Interviewer: This 71-residue minibinder covers a largely nonpolar surface of helices, strands and loops on its target, a glyoxalase/bleomycin resistance protein/dioxygenase superfamily protein from Mycobacteriales.

The target is: MKAEDLFHMGIVSDDPSATREQLTALLGYEWGPAIGGPTAVTLPSGEVTLEFGCSYSVSVPRLEVVAAIPGTLWEPVAGSGIHHLGYWSDDIGADTAELVRGGYVVEATRSAGGLPFFAFLRGDNGIRMELVTRAAEPMMQPCWAAQS

The starting binder is: MFTFRYKKIIIEVKSPEVENNPEKYSEIFSKTLERFDDLLDGDDEKLVKGILELLNFINIKDLKEKVYLEK

Modelled complex:
């Protein structure tokens, strides 16, 4: 995993529409379609199904705005307002193990067809990283396509 | 109806977005299936499940899809 693999910054918001509208009005951000839905996620406490709602910017450097899920790691962040740094990974298992050796703790994982799809990890310094499998990159292209 | 075939896997999609952009989505499906197939070592049942889960997450507007093994 390399610095160049950073592909998005995530923001968690209690009012995603208002957040997107403000970023558009102030900075000219354009937004792809709403994505998500019921998604099985593995937490330290076990597997749960969570209702995700998120949008990626068409604009780069890319942002992701995620609807808050109270009681989970997907809650708004005081201070910076940045929830996570999202990286492409060619081997989520290996990259997760390396981050854990560096003092990071796994907060959530998701699989697709038994392959790791994403992993969220957080360090003692407060940095939260999301690893996303690069194998899914082609399928994710519509997530940041301009809406007609 | 858009239909895409990869080995024994059939993807059937009903969506104006996909049907109006068949070359784009053929490329998307081809690249994704090739990468997942390599990582799954040819486990076709896991591949079908993985692709279906990805399609459900990206939530293409008005999408109805089936992903299954031929015979």
């Amino acid at each position: 995993m390399k610095a160049e693999d950073l592909f998005h910054m995530g923001i968690v918001s209690d009012d995603p529409s208002a957040t997107r509208e403000q970023l558009t009005a102030l900075l000219g951000y354009e937004w792809g379609p709403a994505i998500g839905g019921p998604t099985a996620v593995t937490l330290p406490s076990g597997e749960v199904t969570l209702e995700f709602g998120c949008s990626y910017s068409v604009s780069v450097p890319r942002l992701e705005v995620v609807a808050a899920i109270p009681g989970t790691l997907w809650e708004p962040v005081a201070g910076s307002g940045i929830h996570h740094l999202g990286y492409w990974s060619d081997d989520i298992g290996a990259d997760t193990a390396e981050l854990v050796r560096g003092g990071y703790v796994v907060e959530a994982t998701r699989s697709a067809g038994g392959l790791p799809f994403f992993a969220f990890l957080r360090g003692d310094n407060g940095i939260r990283m999301e690893l996303v499998t690069r194998a899914a990159e082609p399928m994710m292209q519509p997530c940041w396509a301009a809406q007609s | 109806m858009f239909t895409f075939r990869y080995k024994k896997i059939i993807i059937e999609v009903k969506s104006p977005e996909v049907e109006n952009n068949p070359e784009k989505y053929s490329e998307i499906f081809s690249k994704t299936l090739e990468r997942f197939d390599d990582l799954l070592d040819g486990d076709d049942e896991k591949l079908v499940k993985g692709i279906l889960e990805l399609l459900n997450f990206i939530n293409i507007k008005d999408l109805k899809e089936k992903v299954y093994l031929e015979k």

How do they meet?

Designer: Binder helix 2 lies along target Leu115, Ala135, Pro138, Met139 and Pro142, while helix 3 reaches Ile35, Gly36, Arg110, Gly113 and Phe117. Every structure and outcome here is a computed prediction, not a laboratory measurement. Mutated residues are always the binder's, and the partners they touch are the target's. Each trial builds on the incumbent, the best design so far.

Interviewer: In Phe36Leu/Asn56Thr/Phe57Ser, Phe36 starts against Leu115, Ala135 and Ala136, Asn56 grazes Gly36, and Phe57 meets Ile35, Gly36 and Arg110. Better or worse?

Designer: Worse; predicted binding drops. Leu36 keeps only Ala135, and Thr56 has no lasting partner. Ser57 hydrogen-bonds to Arg110 but loses the packing and a backbone bond to Gly36. Removing both rings probably leaves nonpolar surface uncovered.

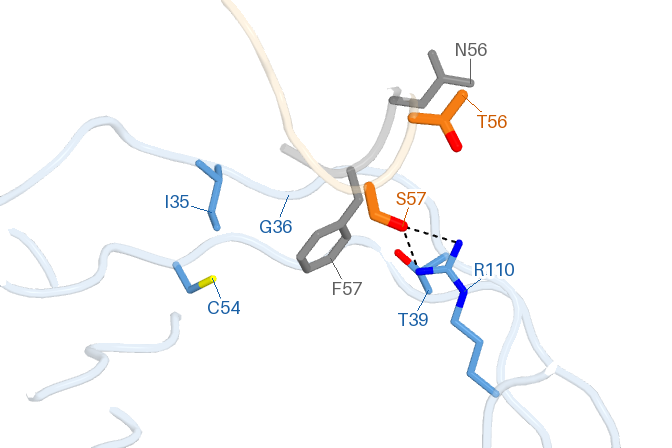
Phe57Ser/Asn56Thr near target Ile35, Gly36 and Arg110, with old side chains gray, new ones orange and target residues blue. Here and below, any dashes link polar atoms that lie close in one sampled model; the text goes by what most predictions agree on, which may be fewer bonds.

Interviewer: Leu39Pro/Leu40Phe/Leu54Ile replaces two leucines on Leu115, plus Leu54 on Phe117, Ala136 and Met139. Keep, cut or indifferent?

Designer: Cut; predicted binding worsens sharply. No reliable bound arrangement emerges, so contacts can't explain it, though proline may disrupt helix 2.

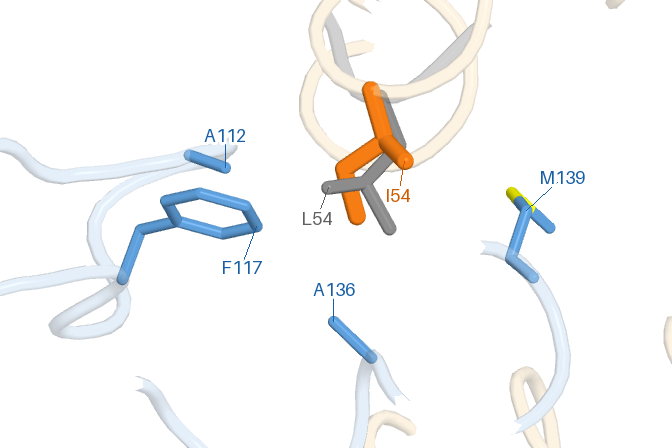
Leu54Ile near target Phe117, Ala136 and Met139.

Interviewer: Lys46Glu/Lys49Ala changes one lysine grazing Gly113 and another resting on it. It binds about as well as the incumbent: true or false?

Designer: False; it is predicted to bind worse. Glu46 now rests on Gly113 and Ala49 hardly reaches it. Binder Glu53 loses its hydrogen bond there and binder Phe57 leaves Ile35, which may explain the drop.

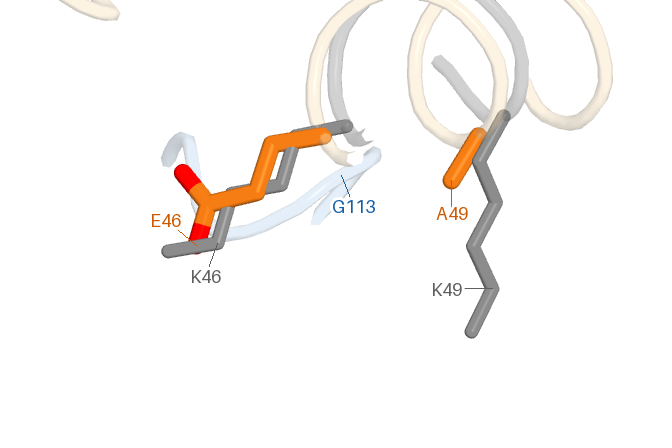
Lys46Glu/Lys49Ala beside target Gly113.

Interviewer: Take Thr32Phe/Phe36Trp/Lys46Leu/Asn59Lys. Thr32 hydrogen-bonds to Met139's backbone, Phe36 covers Leu115, Ala135 and Ala136, Lys46 skims Gly113, and Asn59 skims the Ala34 loop. Tighter, looser or the same?

Designer: Much looser, as modelled. Phe32 and Trp36 reach more surface, Leu46 meets Gly113 and Gly114, and Lys59 stays peripheral. But Thr32's bond disappears and binder Leu54 leaves Ala136, suggesting that the bulk displaces neighbors.

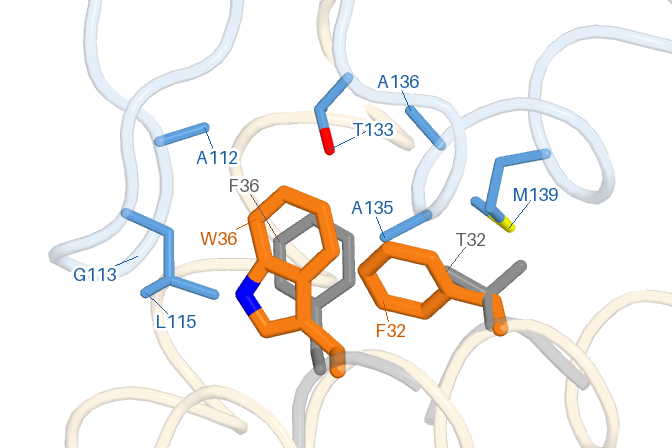
Phe36Trp/Thr32Phe near target Leu115, Ala136 and Met139.

Interviewer: For Lys31Val/Leu40Phe/Asn59Ile, Lys31 starts on Pro138, Leu40 on Leu115, and Asn59 beside the Ala34 loop. Gain or loss?

Designer: A large predicted loss. Val31 keeps Pro138, Phe40 adds Gly113, and Ile59 drifts free. Binder Thr32 loses its hydrogen bond, but the contacts hardly explain so large a drop.

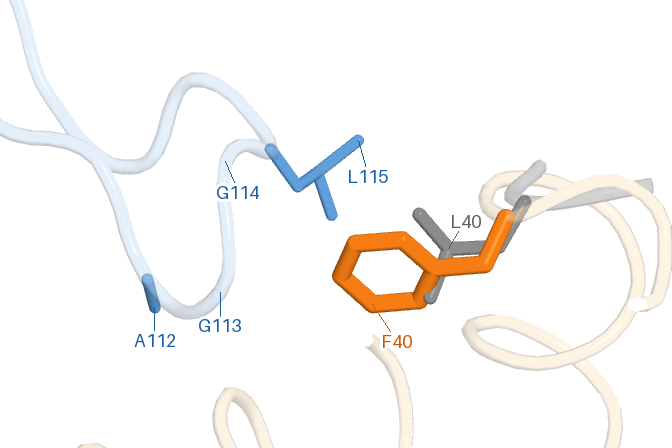
Leu40Phe near target Gly113 and Leu115.

Interviewer: Gly50Phe/Leu54Pro alters Gly50, just reaching Ala112 and Gly113, and Leu54, against Phe117, Ala136 and Met139. True or false: it favors binding?

Designer: False; it is expected to disfavor binding. Phe50 reaches Ala112, Leu115, Thr133 and Ala135, and Pro54 adds Met140, but the binder shifts, and its Tyr25 and Ile28 leave Pro142. A wedging ring or a proline-distorted helix could be responsible.

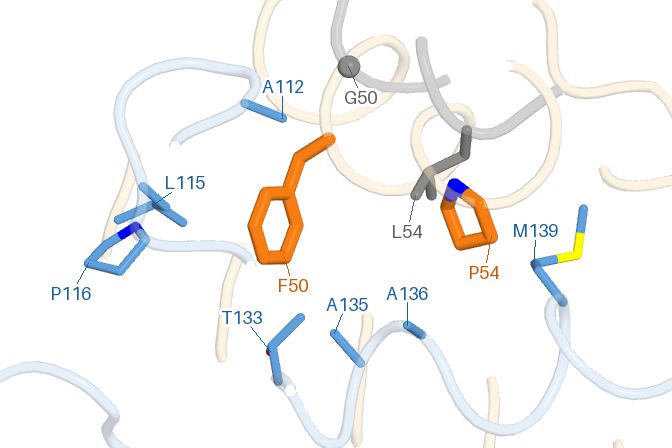
Leu54Pro/Gly50Phe near target Leu115, Ala136 and Met139.

Interviewer: In Ile28Phe/Lys46Thr/Asn59Ile, Ile28 starts against Pro138, Met139 and Pro142, while the others only brush the target. Would that bind better or worse?

Designer: Far worse, by prediction. The binder has no dependable placement, leaving the cause unclear.

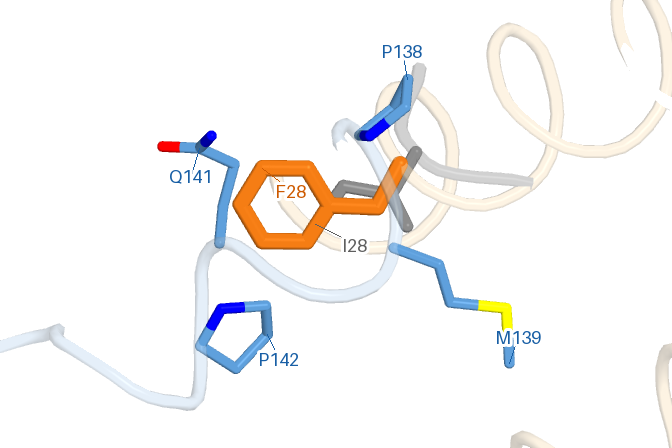
Ile28Phe near target Pro138, Met139 and Pro142.

Interviewer: Consider Tyr25Arg/Arg35Asn/Glu53Asn/Phe57Leu. Tyr25 touches Pro142, while Arg35, Glu53 and Phe57 hydrogen-bond to the backbones of Arg134, Gly113 and Gly36, respectively. Keep or cut?

Designer: Cut; computed binding falls steeply, with no convincing complex. Perhaps too many anchors change together.

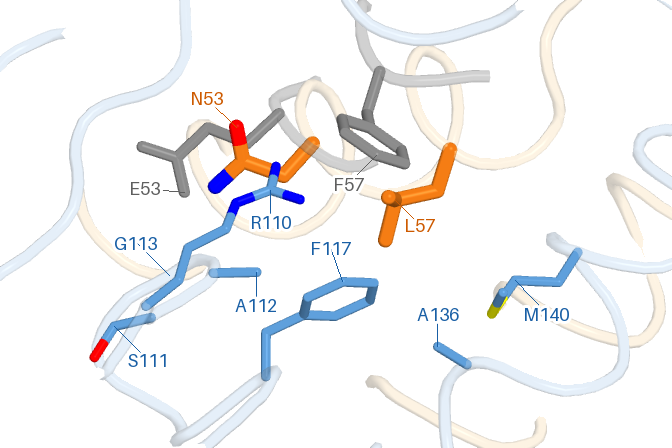
Phe57Leu/Glu53Asn laid onto the earlier design's pose, near target Arg110, Gly113 and Phe117.

Interviewer: Leu55Phe/Ile58Val changes two helix 3 residues on Met139, with Ile58 also touching Cys143. Is it true that binding stays level?

Designer: No; the variant is predicted to bind worse. Both keep their partners, while binder Ile28 loses Pro142. The local contacts offer no clear reason.

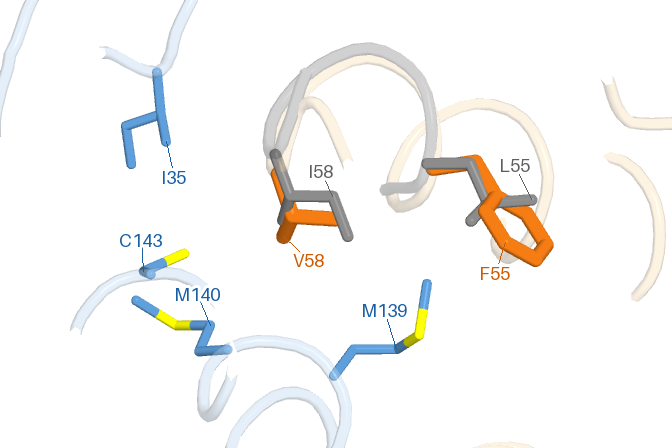
Ile58Val/Leu55Phe near target Met139 and Cys143.

Interviewer: Leu39Lys/Asp41Gly replaces a leucine on Leu115 and a loop aspartate without a steady partner. Your verdict?

Designer: Tighter in the prediction, so this becomes the incumbent. Lys39 keeps Leu115 and hydrogen-bonds to Asp90's backbone. Lysine plausibly suits this edge because its hydrocarbon stem packs while its amine reaches a carbonyl, though Gly41 may also relax the loop.

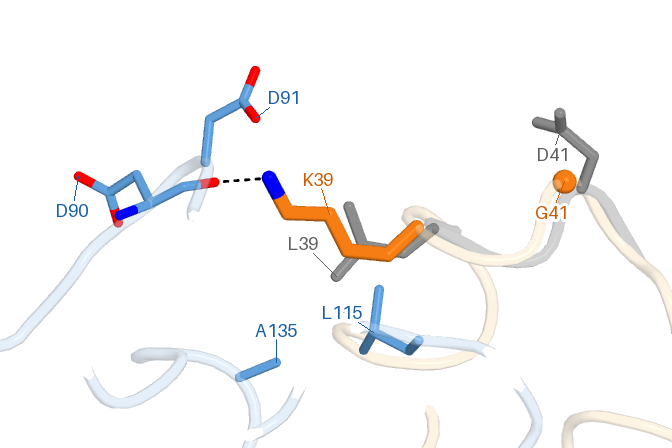
Leu39Lys/Asp41Gly near target Asp90, Asp91 and Leu115.

Interviewer: In Lys49Glu/Gly50Ala/Glu53Ser/Ile58Val, Lys49 rests on Gly113, Gly50 grazes it, Glu53 bonds to its backbone, and Ile58 touches Met139 and Cys143. Gain or loss?

Designer: A predicted gain, and all four carry forward. Glu49 and Val58 keep those partners, Ala50 settles against Leu115 and Phe117, and Ser53 touches Phe117 and hydrogen-bonds to Arg110 through side chain and backbone. Binder Thr32 loses its bond, but binder Phe36 gains Phe117, and Phe57 gains Thr39 and Phe52. Small residues at 50 and 53 may let helix 3 seat more snugly.

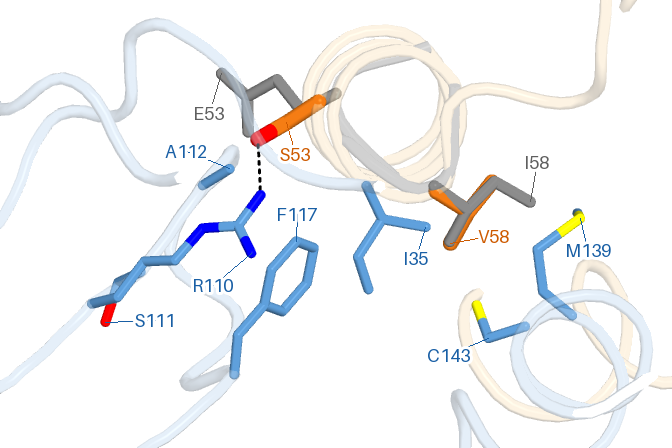
Glu53Ser/Ile58Val near target Arg110, Phe117, Met139 and Cys143.

Interviewer: Of the residues replaced in Ser15Ala/Ile51Phe/Leu55Ile, only Leu55 has a steady partner, Met139. True or false: this favors binding?

Designer: True, as computed, making it the incumbent. Phe51 takes over Met139 as Ile55 lets go, and Ala15 stays uninvolved. An aromatic ring often pairs well with methionine, which may outweigh binder Phe36 leaving Ala136.

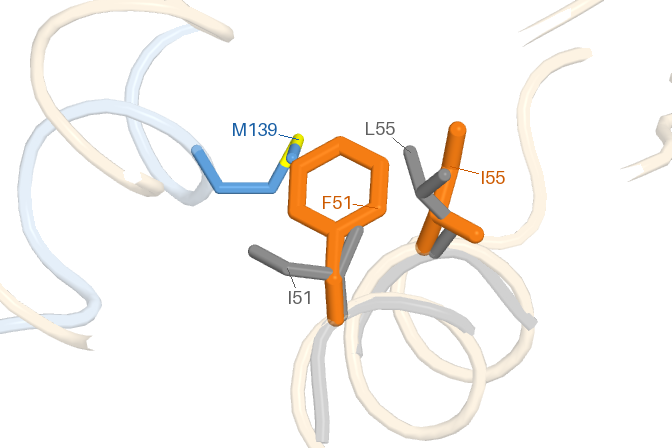
Ile51Phe/Leu55Ile beside target Met139.

Interviewer: With Val58Lys/Asn59Tyr, Val58 starts on Met139 and Cys143, and Asn59 by now hydrogen-bonds to Ala34's backbone. Better or worse?

Designer: Much worse; predicted binding drops heavily. Tyr59 covers Ile35, Met139 and Cys143 but lacks that bond, and Lys58 merely brushes Ile35 and Gly36. A charge probably suits valine's nonpolar site poorly.

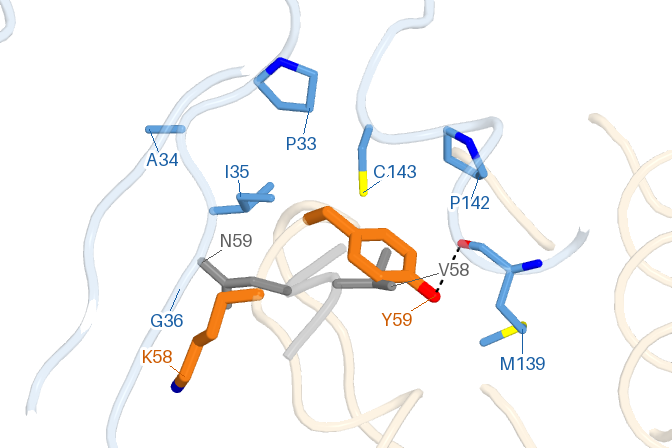
Asn59Tyr/Val58Lys near target Ala34, Ile35, Met139 and Cys143.

Interviewer: Ile28Phe/Phe36Met changes Ile28, on Pro138, Met139 and Pro142, and Phe36, on Leu115, Phe117 and Ala135. Keep, cut or indifferent?

Designer: Indifferent; predicted binding is flat, and the incumbent stays. Phe28 adds Gln141, while Met36 gives up Ala135. Gains and losses may cancel.

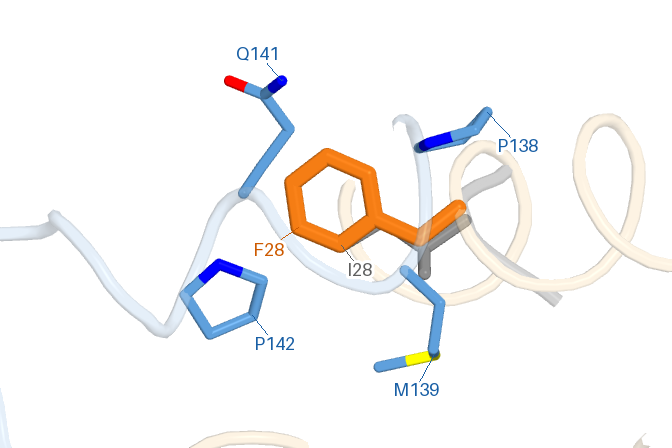
Ile28Phe near target Pro138, Gln141 and Pro142.

Interviewer: In Arg35Asn/Asn56Leu, Arg35 starts bonded to Arg134's backbone, touching Ala135 and Pro138, and salt-bridged to Glu137. Asn56 grazes Gly36. Binding stays about equal: true or false?

Designer: False; it is predicted to bind better and becomes the incumbent. Asn35 touches Ala135 and hydrogen-bonds to its backbone, while Leu56 still only grazes Gly36. Binder Thr32 regains its Met139 bond, and binder Phe36 regains Ala136. The shorter side chain at 35 may let helix 2 settle, repaying the lost salt bridge.

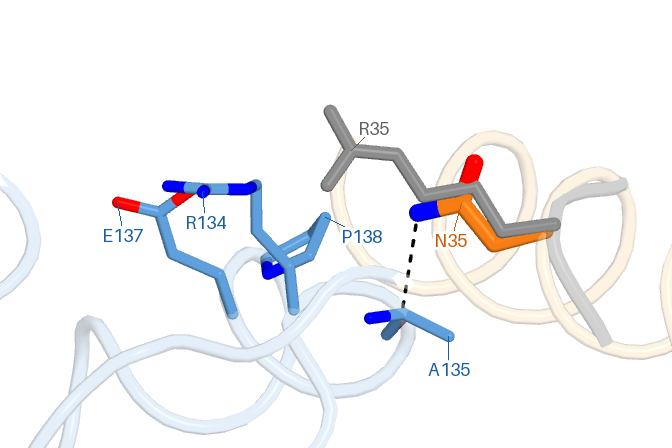
Arg35Asn near target Arg134, Ala135 and Glu137.

Interviewer: For Leu40Val/Ala50Leu/Leu56Asn, Leu40 starts on Leu115, Ala50 on Leu115 and Phe117, and Leu56 beside Gly36. Tighter, looser or the same?

Designer: Looser, as modelled. Val40 and Asn56 keep those neighbors and Leu50 adds Ala112 and Gly113, but binder Phe36 loses Leu115. The larger residue at 50 may crowd that ring aside.

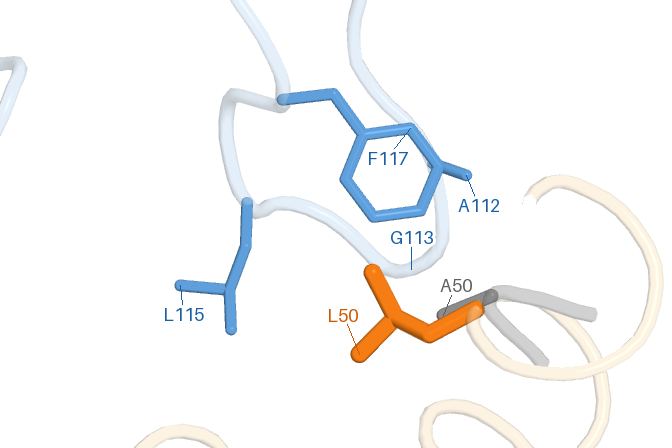
Ala50Leu near target Ala112, Leu115 and Phe117.

Interviewer: Leu40Ser/Ala50Ile/Leu54Phe changes the same two residues on Leu115, plus Leu54 on Phe117, Ala136 and Met139. Gain or loss?

Designer: A large computed loss. Ser40 disengages, Ile50 adds Gly113, Phe54 loses Met139, and binder Phe36 leaves Phe117. The center is probably overfilled while the edge loses nonpolar cover.

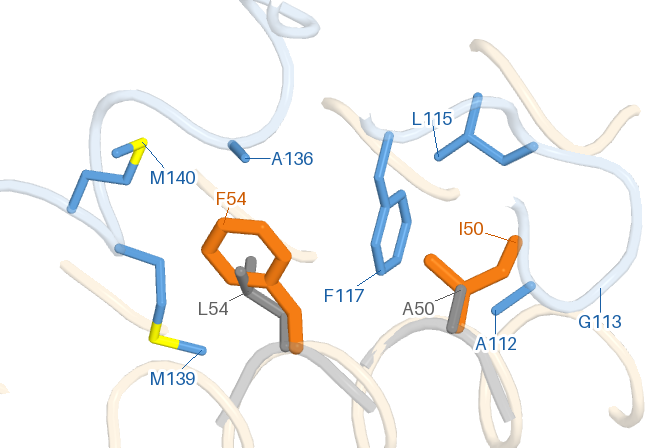
Leu54Phe/Ala50Ile near target Leu115, Phe117 and Met139.

Interviewer: Which design comes out best?

Designer: The incumbent carrying Ser15Ala/Arg35Asn/Leu39Lys/Asp41Gly/Lys49Glu/Gly50Ala/Ile51Phe/Glu53Ser/Leu55Ile/Asn56Leu/Ile58Val. It is predicted to bind far better than the start, with a confidently modelled interface.

Its sequence is: MFTFRYKKIIIEVKAPEVENNPEKYSEIFSKTLENFDDKLGGDDEKLVEAFLSLILFVNIKDLKEKVYLEK

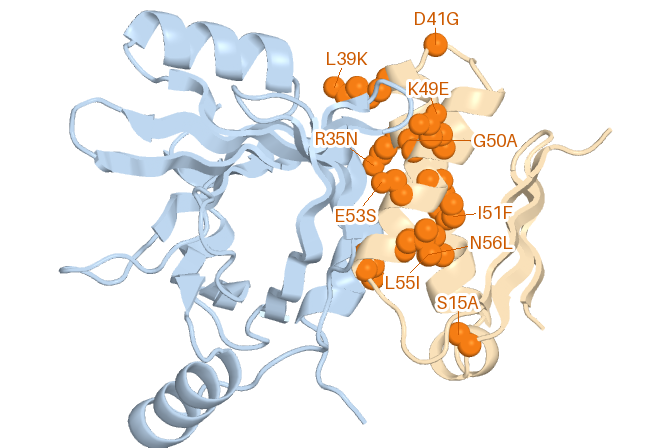
The whole final complex, with the target pale blue, the binder pale orange and side chains that differ from the start as orange spheres.

Interviewer: What does this target want from a binder?

Designer: The predictions favor a closely fitted nonpolar core: binder Phe36 and Leu40 on target Leu115, Leu54 across Phe117, Ala136 and Met139, Phe51 and Val58 on Met139, and Phe57 against Ile35, Gly36, Thr39, Phe52 and Arg110. They favor a small alanine at 50. Around that core, they favor short polar side chains making hydrogen bonds: binder Ser53 to Arg110, and Thr32, Asn35 and Asn59 to the target backbone, with the longer Lys39 reaching Asp90.

They argue against helix prolines, bulk at 50, charge at 58, and replacing Leu40, Leu54 or Phe57. Every trial combines mutations, so each single-position preference remains an inference.